# Editing a nanobody against a Prolixibacter barrel protein

A histidine on a strand, with two arginines nearby, marks the site this nanobody addresses on the stress responsive alpha/beta barrel protein from Prolixibacter. Neighbouring helices add both hydrophobic and charged side chains. All structures and binding outcomes here are computer predictions, not measurements.

Target sequence: MINHTVLFKMKDFDSSSAKKEAIEKLTAALLNLKNEISELKHIEVNQHYTLDAPSFDICLVTHFENIDDLDVYRVHPEHLKVIDLVKELTTERAAVDFNF

Starting nanobody: QVQLQESGGGLVMTGGSLRLSCAVSGRTVSDVNMAWFRQAPGKEREFVSGMFSQTGITYSADSVKDRFTISRDKTKNTVYLQMNSLKPEDTAVYYCAAESGGASDALHFEKDMDYWGQGTQVTVSS

Predicted starting complex, target first:
Amino acid sequence: MINHTVLFKMKDFDSSSAKKEAIEKLTAALLNLKNEISELKHIEVNQHYTLDAPSFDICLVTHFENIDDLDVYRVHPEHLKVIDLVKELTTERAAVDFNF
Amino acid sequence: QVQLQESGGGLVMTGGSLRLSCAVSGRTVSDVNMAWFRQAPGKEREFVSGMFSQTGITYSADSVKDRFTISRDKTKNTVYLQMNSLKPEDTAVYYCAAESGGASDALHFEKDMDYWGQGTQVTVSS
Repeated sequence: MINHTVLFKMKDFDSSSAKKEAIEKLTAALLNLKNEISELKHIEVNQHYTLDAPSFDICLVTHFENIDDLDVYRVHPEHLKVIDLVKELTTERAAVDFNF
Repeated sequence: QVQLQESGGGLVMTGGSLRLSCAVSGRTVSDVNMAWFRQAPGKEREFVSGMFSQTGITYSADSVKDRFTISRDKTKNTVYLQMNSLKPEDTAVYYCAAESGGASDALHFEKDMDYWGQGTQVTVSS
């Protein structure tokens, strides 16, 4: 199987509550991909244990049967909509893909 | 450094076809994410079609997905945009762009592109 793990750093927000709302909005959008994309076999979304993370704020873990299924996910319309939200709310992204 | 050179633009009638070429130098075409963008007069530059380097999987903007196809030729180190069933609305300067990091999950954000060609004009007449 393929593990696609992604880290996001949130943009600066005017308040802690604005940042928390943005994290919740992005988390909900990410988790909903499981309902829309059959190739997405597993999803986890976790946040840093404090709102003032020193580097990355959110960890996304996704599982796919193979690389072709990961690519179907990447170009899926519902995923592209979530990527638009990622670009609105986040400033940095890092990713690693590995076999397990 | 990646350098991109577009060619193949020109004047074509409605319903016609063109193939644009983007010669890639400095890197192998299979090592960079590639995208085509276009800009019509008085409009913002918009995504047309893109290809992920890893597997060569592609996607296109909804307005062109039935008519335009992105492809690559590894031996010529070139990316193509096959444009079929052209409409006057397709009139624009077409740019190829490259993103050299492998971390991007999407190709439709022009600000994520590291390298740009100079553009080639496509004009579709009635």

Numbering runs sequentially along each chain, not by an antibody scheme. Initially, the binder's CDR2 loop lies against target Asp71, Val72, Arg74, Val75 and Leu80. Its CDR3 loop points Asp105 at target His4, Arg74 and Arg93, and covers the target's helical surface from His79 to Lys87. Each round edits the template, meaning the best design so far.

## Round 1

F52I with H108T is predicted to weaken binding. In the template, Phe52 rests on target Arg74 and Val75, while binder His108 touches target Leu80 and hydrogen-bonds to Asp84. The smaller replacements may not reach these partners, but the variant cannot be placed reliably enough to tell.

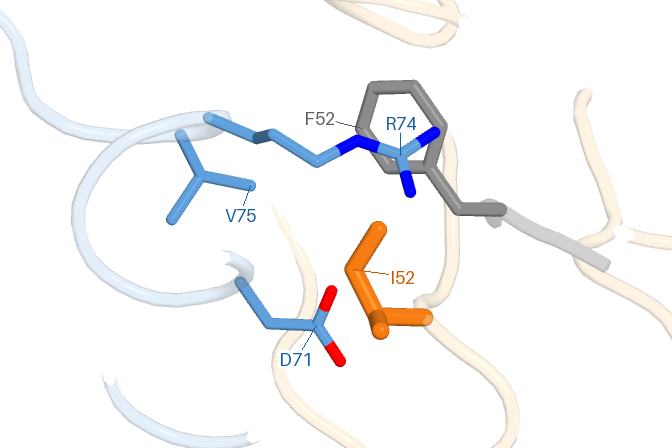
F52I near target Asp71, Arg74 and Val75, with the old side chain gray, the new one orange and target residues blue. Each close-up shows one of several predicted models, with close polar atoms joined by dashes; the discussion ignores those that don't recur across predictions.

## Round 2

S104W with A106V leaves predicted binding about the same, so the template stays. Where Ser104 only grazes target Arg93, tryptophan lies against it and makes a backbone hydrogen bond to target Arg74. Valine keeps alanine's contact with target Ile83. Losses elsewhere, including binder His108's hydrogen bond to target Asp84, may offset the gains.

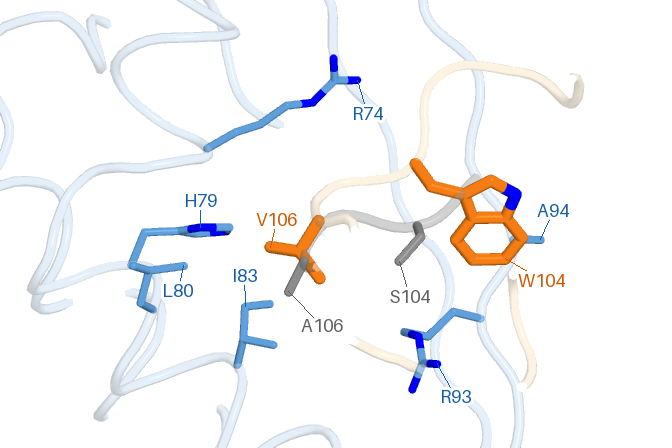
S104W and A106V with target Arg74, His79, Leu80, Ile83 and Arg93.

## Round 3

D105Y with F109W is expected to hurt. Binder Asp105 hydrogen-bonds to target His4 and forms salt bridges with Arg74 and Arg93, while binder Phe109 leans on target Ile83 and Lys87. No dependable complex emerges for the variant. Losing the charge between the arginines is a plausible cause, though tryptophan's bulk could also matter.

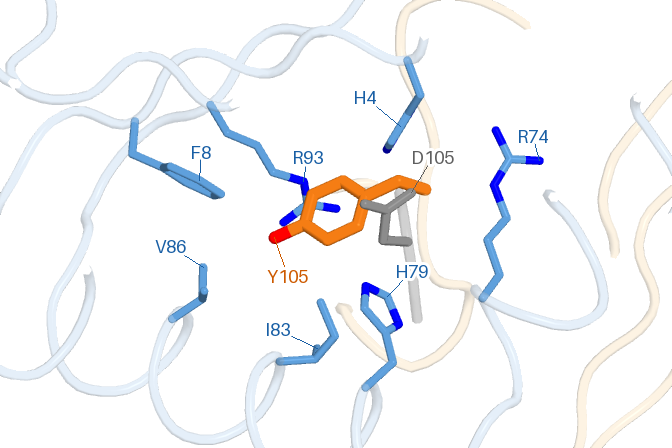
D105Y among target residues including His4, Arg74, His79 and Arg93.

## Round 4

Predicted binding is reduced by Y59S with A106I. The template's Tyr59 spans target Val75 and Leu80, and its Ala106 sits against target Ile83. Serine may uncover a hydrophobic patch, or isoleucine may crowd the helix; the variant's position is too uncertain to decide.

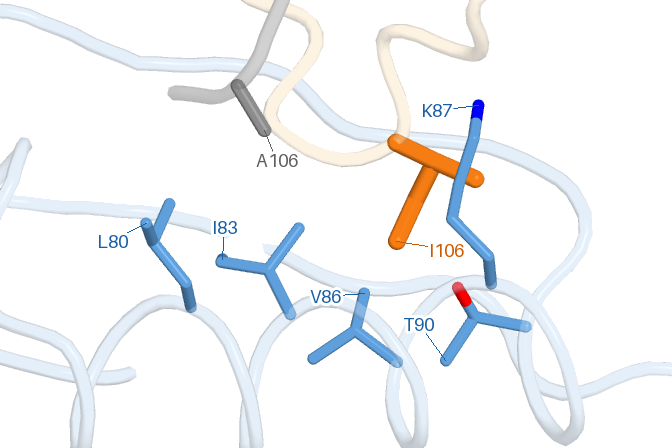
A106I, laid onto the earlier design's pose, near target Leu80, Ile83, Val86, Lys87 and Thr90.

## Round 5

Together, I57N and T58W are predicted to weaken binding. Binder Ile57 contacts target Asp71, Val72 and Val75, whereas its neighbour Thr58 only brushes that last valine. Polar asparagine probably suits the valines less well, but no trustworthy arrangement is found and the tryptophan could share the blame.

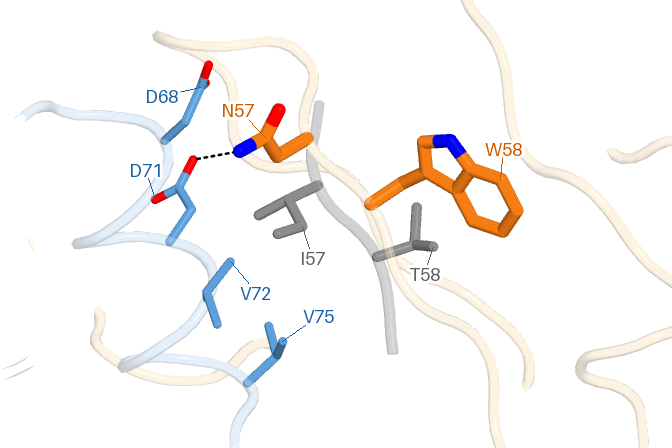
I57N and T58W with target Asp68, Asp71, Val72 and Val75.

## Round 6

Y59M with D105L reduces predicted binding, and the new contacts cannot be assigned. Methionine replaces the ring lying over target Val75 and Leu80. Leucine roughly matches aspartate in shape, but can neither hydrogen-bond to target His4 through its side chain nor pair with the arginines.

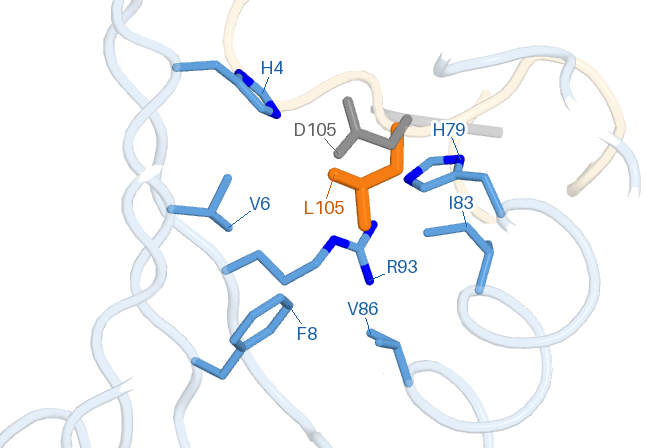
D105L among target residues including His4, Phe8, Ile83 and Arg93.

## Round 7

The pair Y59R and D105F is expected to hurt. Arginine brings charge to the position facing target Val75 and Leu80, while phenylalanine removes it from the position facing target Arg74 and Arg93. Both look chemically mismatched, although there is no reliable complex to confirm this.

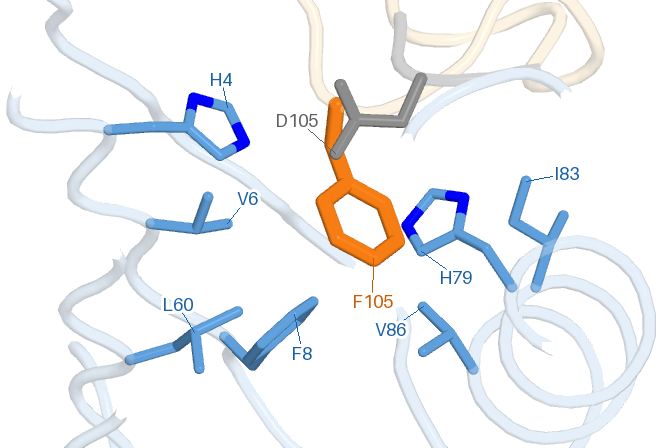
D105F among target residues including His4, Phe8, His79 and Ile83.

## Round 8

With T55I and D105T, predicted binding is reduced. Isoleucine lacks the hydroxyl of binder Thr55, a residue that hydrogen-bonds to target Asp71. Threonine at 105 is polar but cannot form aspartate's salt bridges. The variant has no well-defined placement, and the starting design remains the template.

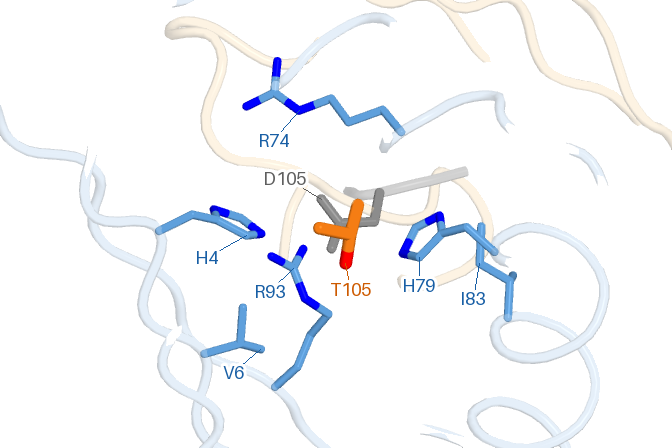
D105T with target His4, Val6, Arg74, His79, Ile83 and Arg93.

## Round 9

S53G with K111E is predicted to strengthen binding greatly, and both edits enter the template. Binder Lys111 has no lasting target contact, whereas Glu111 lies against target Lys87 and forms a salt bridge, plausibly turning repulsion into attraction.

Neither serine nor glycine at 53 steadily touches the target, yet nearby binder Gln54 and Thr55 now reach target Ile67, and binder Ile57 reaches target Asp68. Glycine may let CDR2 settle closer, so either edit could contribute.

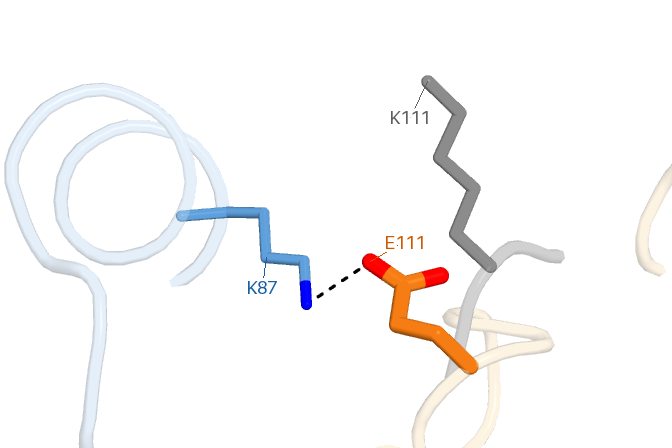
K111E beside target Lys87.

## Round 10

A103G alone is expected to hurt. Binder Ala103 makes a backbone hydrogen bond to target Arg93; glycine only skims target His4, Arg74 and Ala95. Binder Phe109 gains contacts, but Asp105 trades its packing against target Ile83 and Arg93 for His4. Added flexibility may unsettle the loop, which is how a side-chain edit can cost a backbone bond.

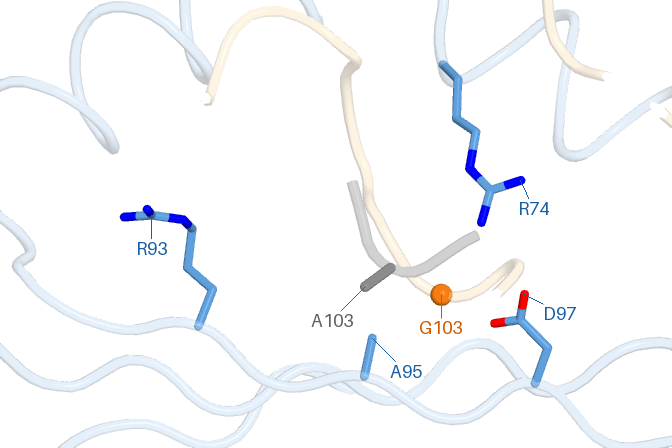
A103G with target Arg74, Arg93, Ala95 and Asp97.

## Round 11

G102E reduces predicted binding. Neither the glycine nor the glutamate holds a steady contact with the target, so the contacts do not explain this result.

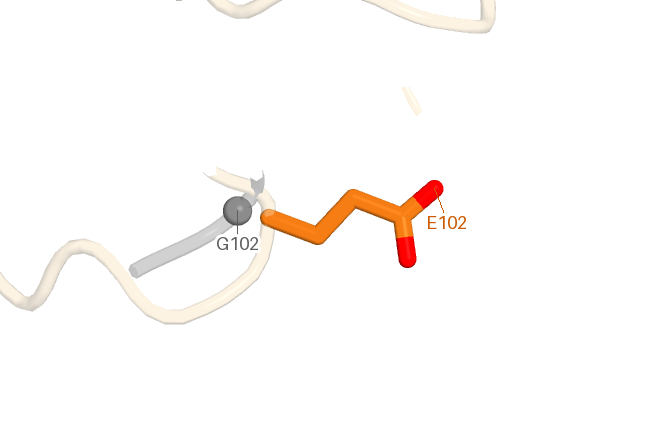
G102E, with no target residue close enough to draw.

## Round 12

Predicted binding is improved by T58D, which joins the template. Aspartate, like threonine, only grazes target Val75. Elsewhere, binder Asp105 gains packing against target His4 but loses its packing and salt bridge with Arg93. These shifts offer no clear reason for the gain.

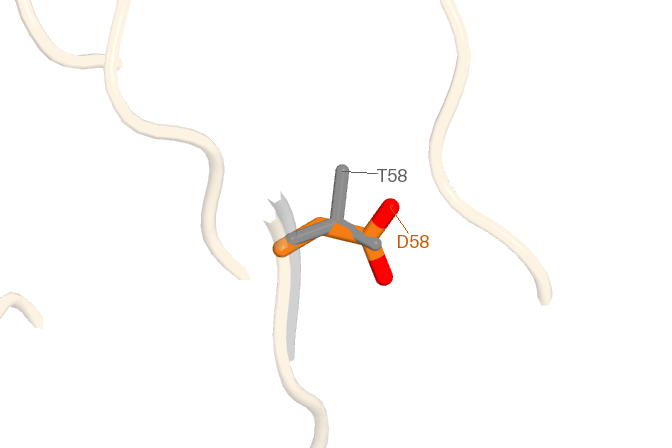
T58D, with no target residue near enough to show.

## Round 13

Y59K with D112K is expected to hurt badly. The template's Asp112 now forms salt bridges with target Lys87 and Arg93, so lysine there would face like charges. The other lysine removes the ring covering target Val75 and Leu80. Either could explain why no convincing complex is found.

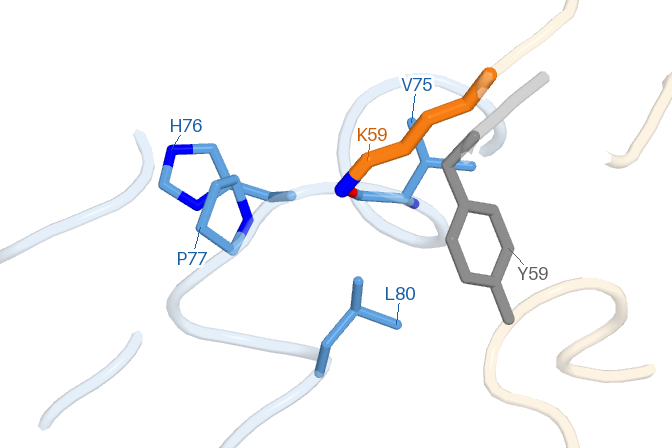
Y59K with target Val75, His76, Pro77 and Leu80.

## Round 14

G102R with F109P sharply reduces predicted binding. Binder Gly102 lightly touches target Arg74 and Asp97, and arginine finds no steady partner. Proline scarcely reaches target Ile83 and Lys87, which phenylalanine covers. Binder Asp105 also swaps its salt bridge from target Arg74 to Arg93 and loses packing against His4 and His79, suggesting a wider disturbance of CDR3.

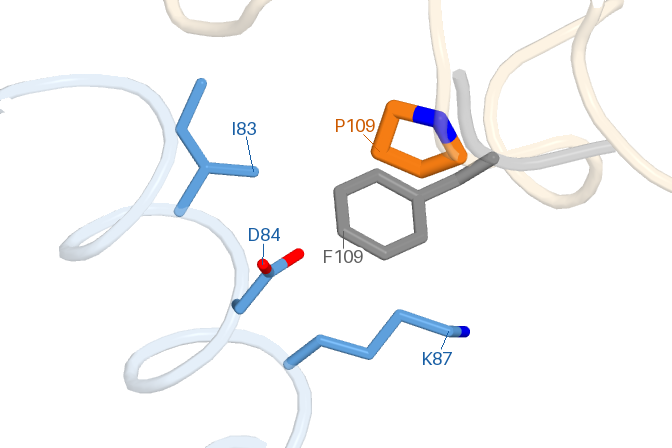
F109P with target Ile83, Asp84 and Lys87.

## Round 15

A103T with S104I is expected to help, and both are carried forward. Binder Ala103 by now only brushes target Arg93 and Ala95, whereas threonine makes backbone hydrogen bonds to target Arg74 and Arg93. Isoleucine keeps serine's backbone bond to Arg74 but gives up its hydrogen bond to Arg93.

Binder Asp105 regains its salt bridge with target Arg93, though some packing elsewhere is lost. Both new side chains branch close to the backbone, which may hold the loop in a suitable shape.

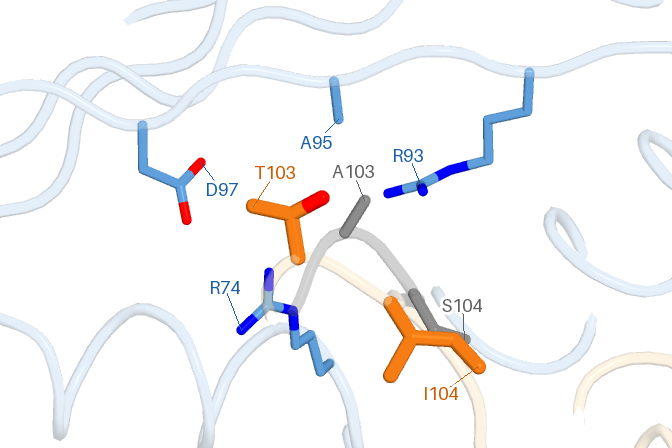
A103T and S104I with target Arg74, Arg93, Ala95 and Asp97.

## Round 16

F52Y with I57V is predicted to weaken binding greatly. Tyrosine retains phenylalanine's contacts with target Asp71, Arg74 and Val75. Valine still touches target Asp71 and Val75 but, being shorter than isoleucine, misses Asp68. Binder Glu111 also loses its packing against target Lys87. These changes seem modest for so large a drop.

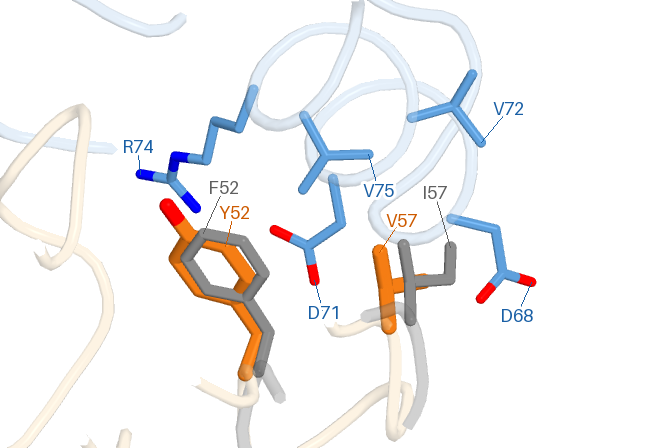
F52Y and I57V with target Asp68, Asp71, Val72, Arg74 and Val75.

## Round 17

With F52L and I57V, predicted binding is much reduced. Leucine keeps phenylalanine's partners, while the same packing against target Asp68 and Lys87 disappears. The shared I57V is a natural suspect, but binder Phe52 changes in both rounds, so the cause stays open.

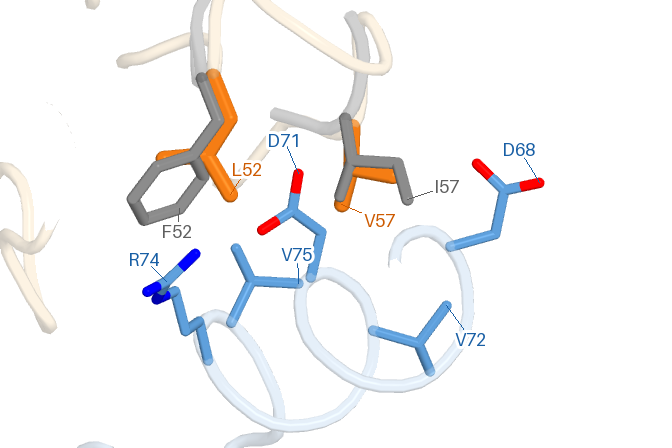
F52L and I57V with target Asp68, Asp71, Val72, Arg74 and Val75.

## Round 18

I104D with E111W is expected to hurt severely. Aspartate gains a salt bridge to target Arg93 but loses isoleucine's backbone bond to target Arg74. Tryptophan still lies against target Lys87, without glutamate's salt bridge. The new charge pair apparently does not repay what is given up.

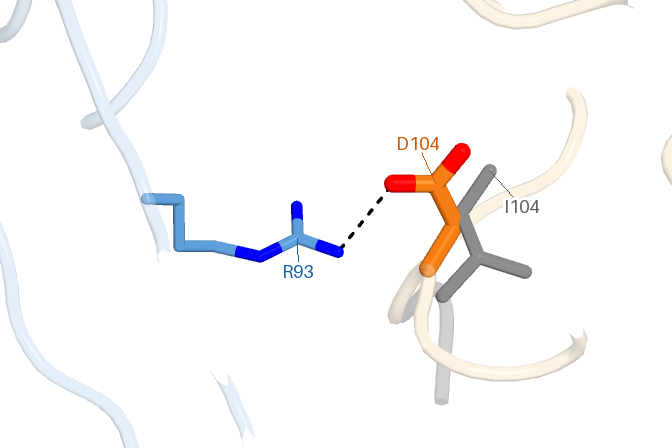
I104D beside target Arg93.

## The final design and what the target favors

The best design is the template from round 15, carrying S53G, T58D, A103T, S104I and K111E. Its predicted binding is far stronger than the starting design's, and its interface is modelled with confidence.

Final nanobody: QVQLQESGGGLVMTGGSLRLSCAVSGRTVSDVNMAWFRQAPGKEREFVSGMFGQTGIDYSADSVKDRFTISRDKTKNTVYLQMNSLKPEDTAVYYCAAESGGTIDALHFEEDMDYWGQGTQVTVSS

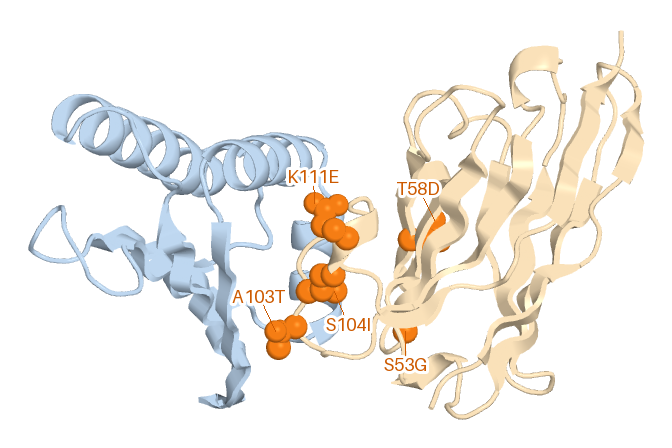
The whole final complex, with the target pale blue, the binder pale orange and side chains that differ from the start as orange spheres.

The predictions favor acidic side chains facing the target's basic ones: binder Asp105 among target His4, Arg74 and Arg93, and binder Glu111 beside target Lys87. Binder Thr103 and Ile104 support this with backbone hydrogen bonds to the arginine pair. Binder Gly53 and Asp58 belong to the favored design without holding the target directly.

Around these charges, the predictions favor keeping aromatic and hydrophobic cover. Binder Phe52, Ile57 and Tyr59 surround target Val75, and binder Phe109 covers target Ile83 and Lys87. Polar binder residues Thr55 and His108 hydrogen-bond to target Asp71 and Asp84, respectively.

They disfavor removing the binder's negative charge at 105 or 111, reversing it at 112, shortening Ile57, replacing the aromatic residues or Gly102, and putting glycine at 103. Most of these warnings come from paired edits, so they are firmer for the combinations than for any single position.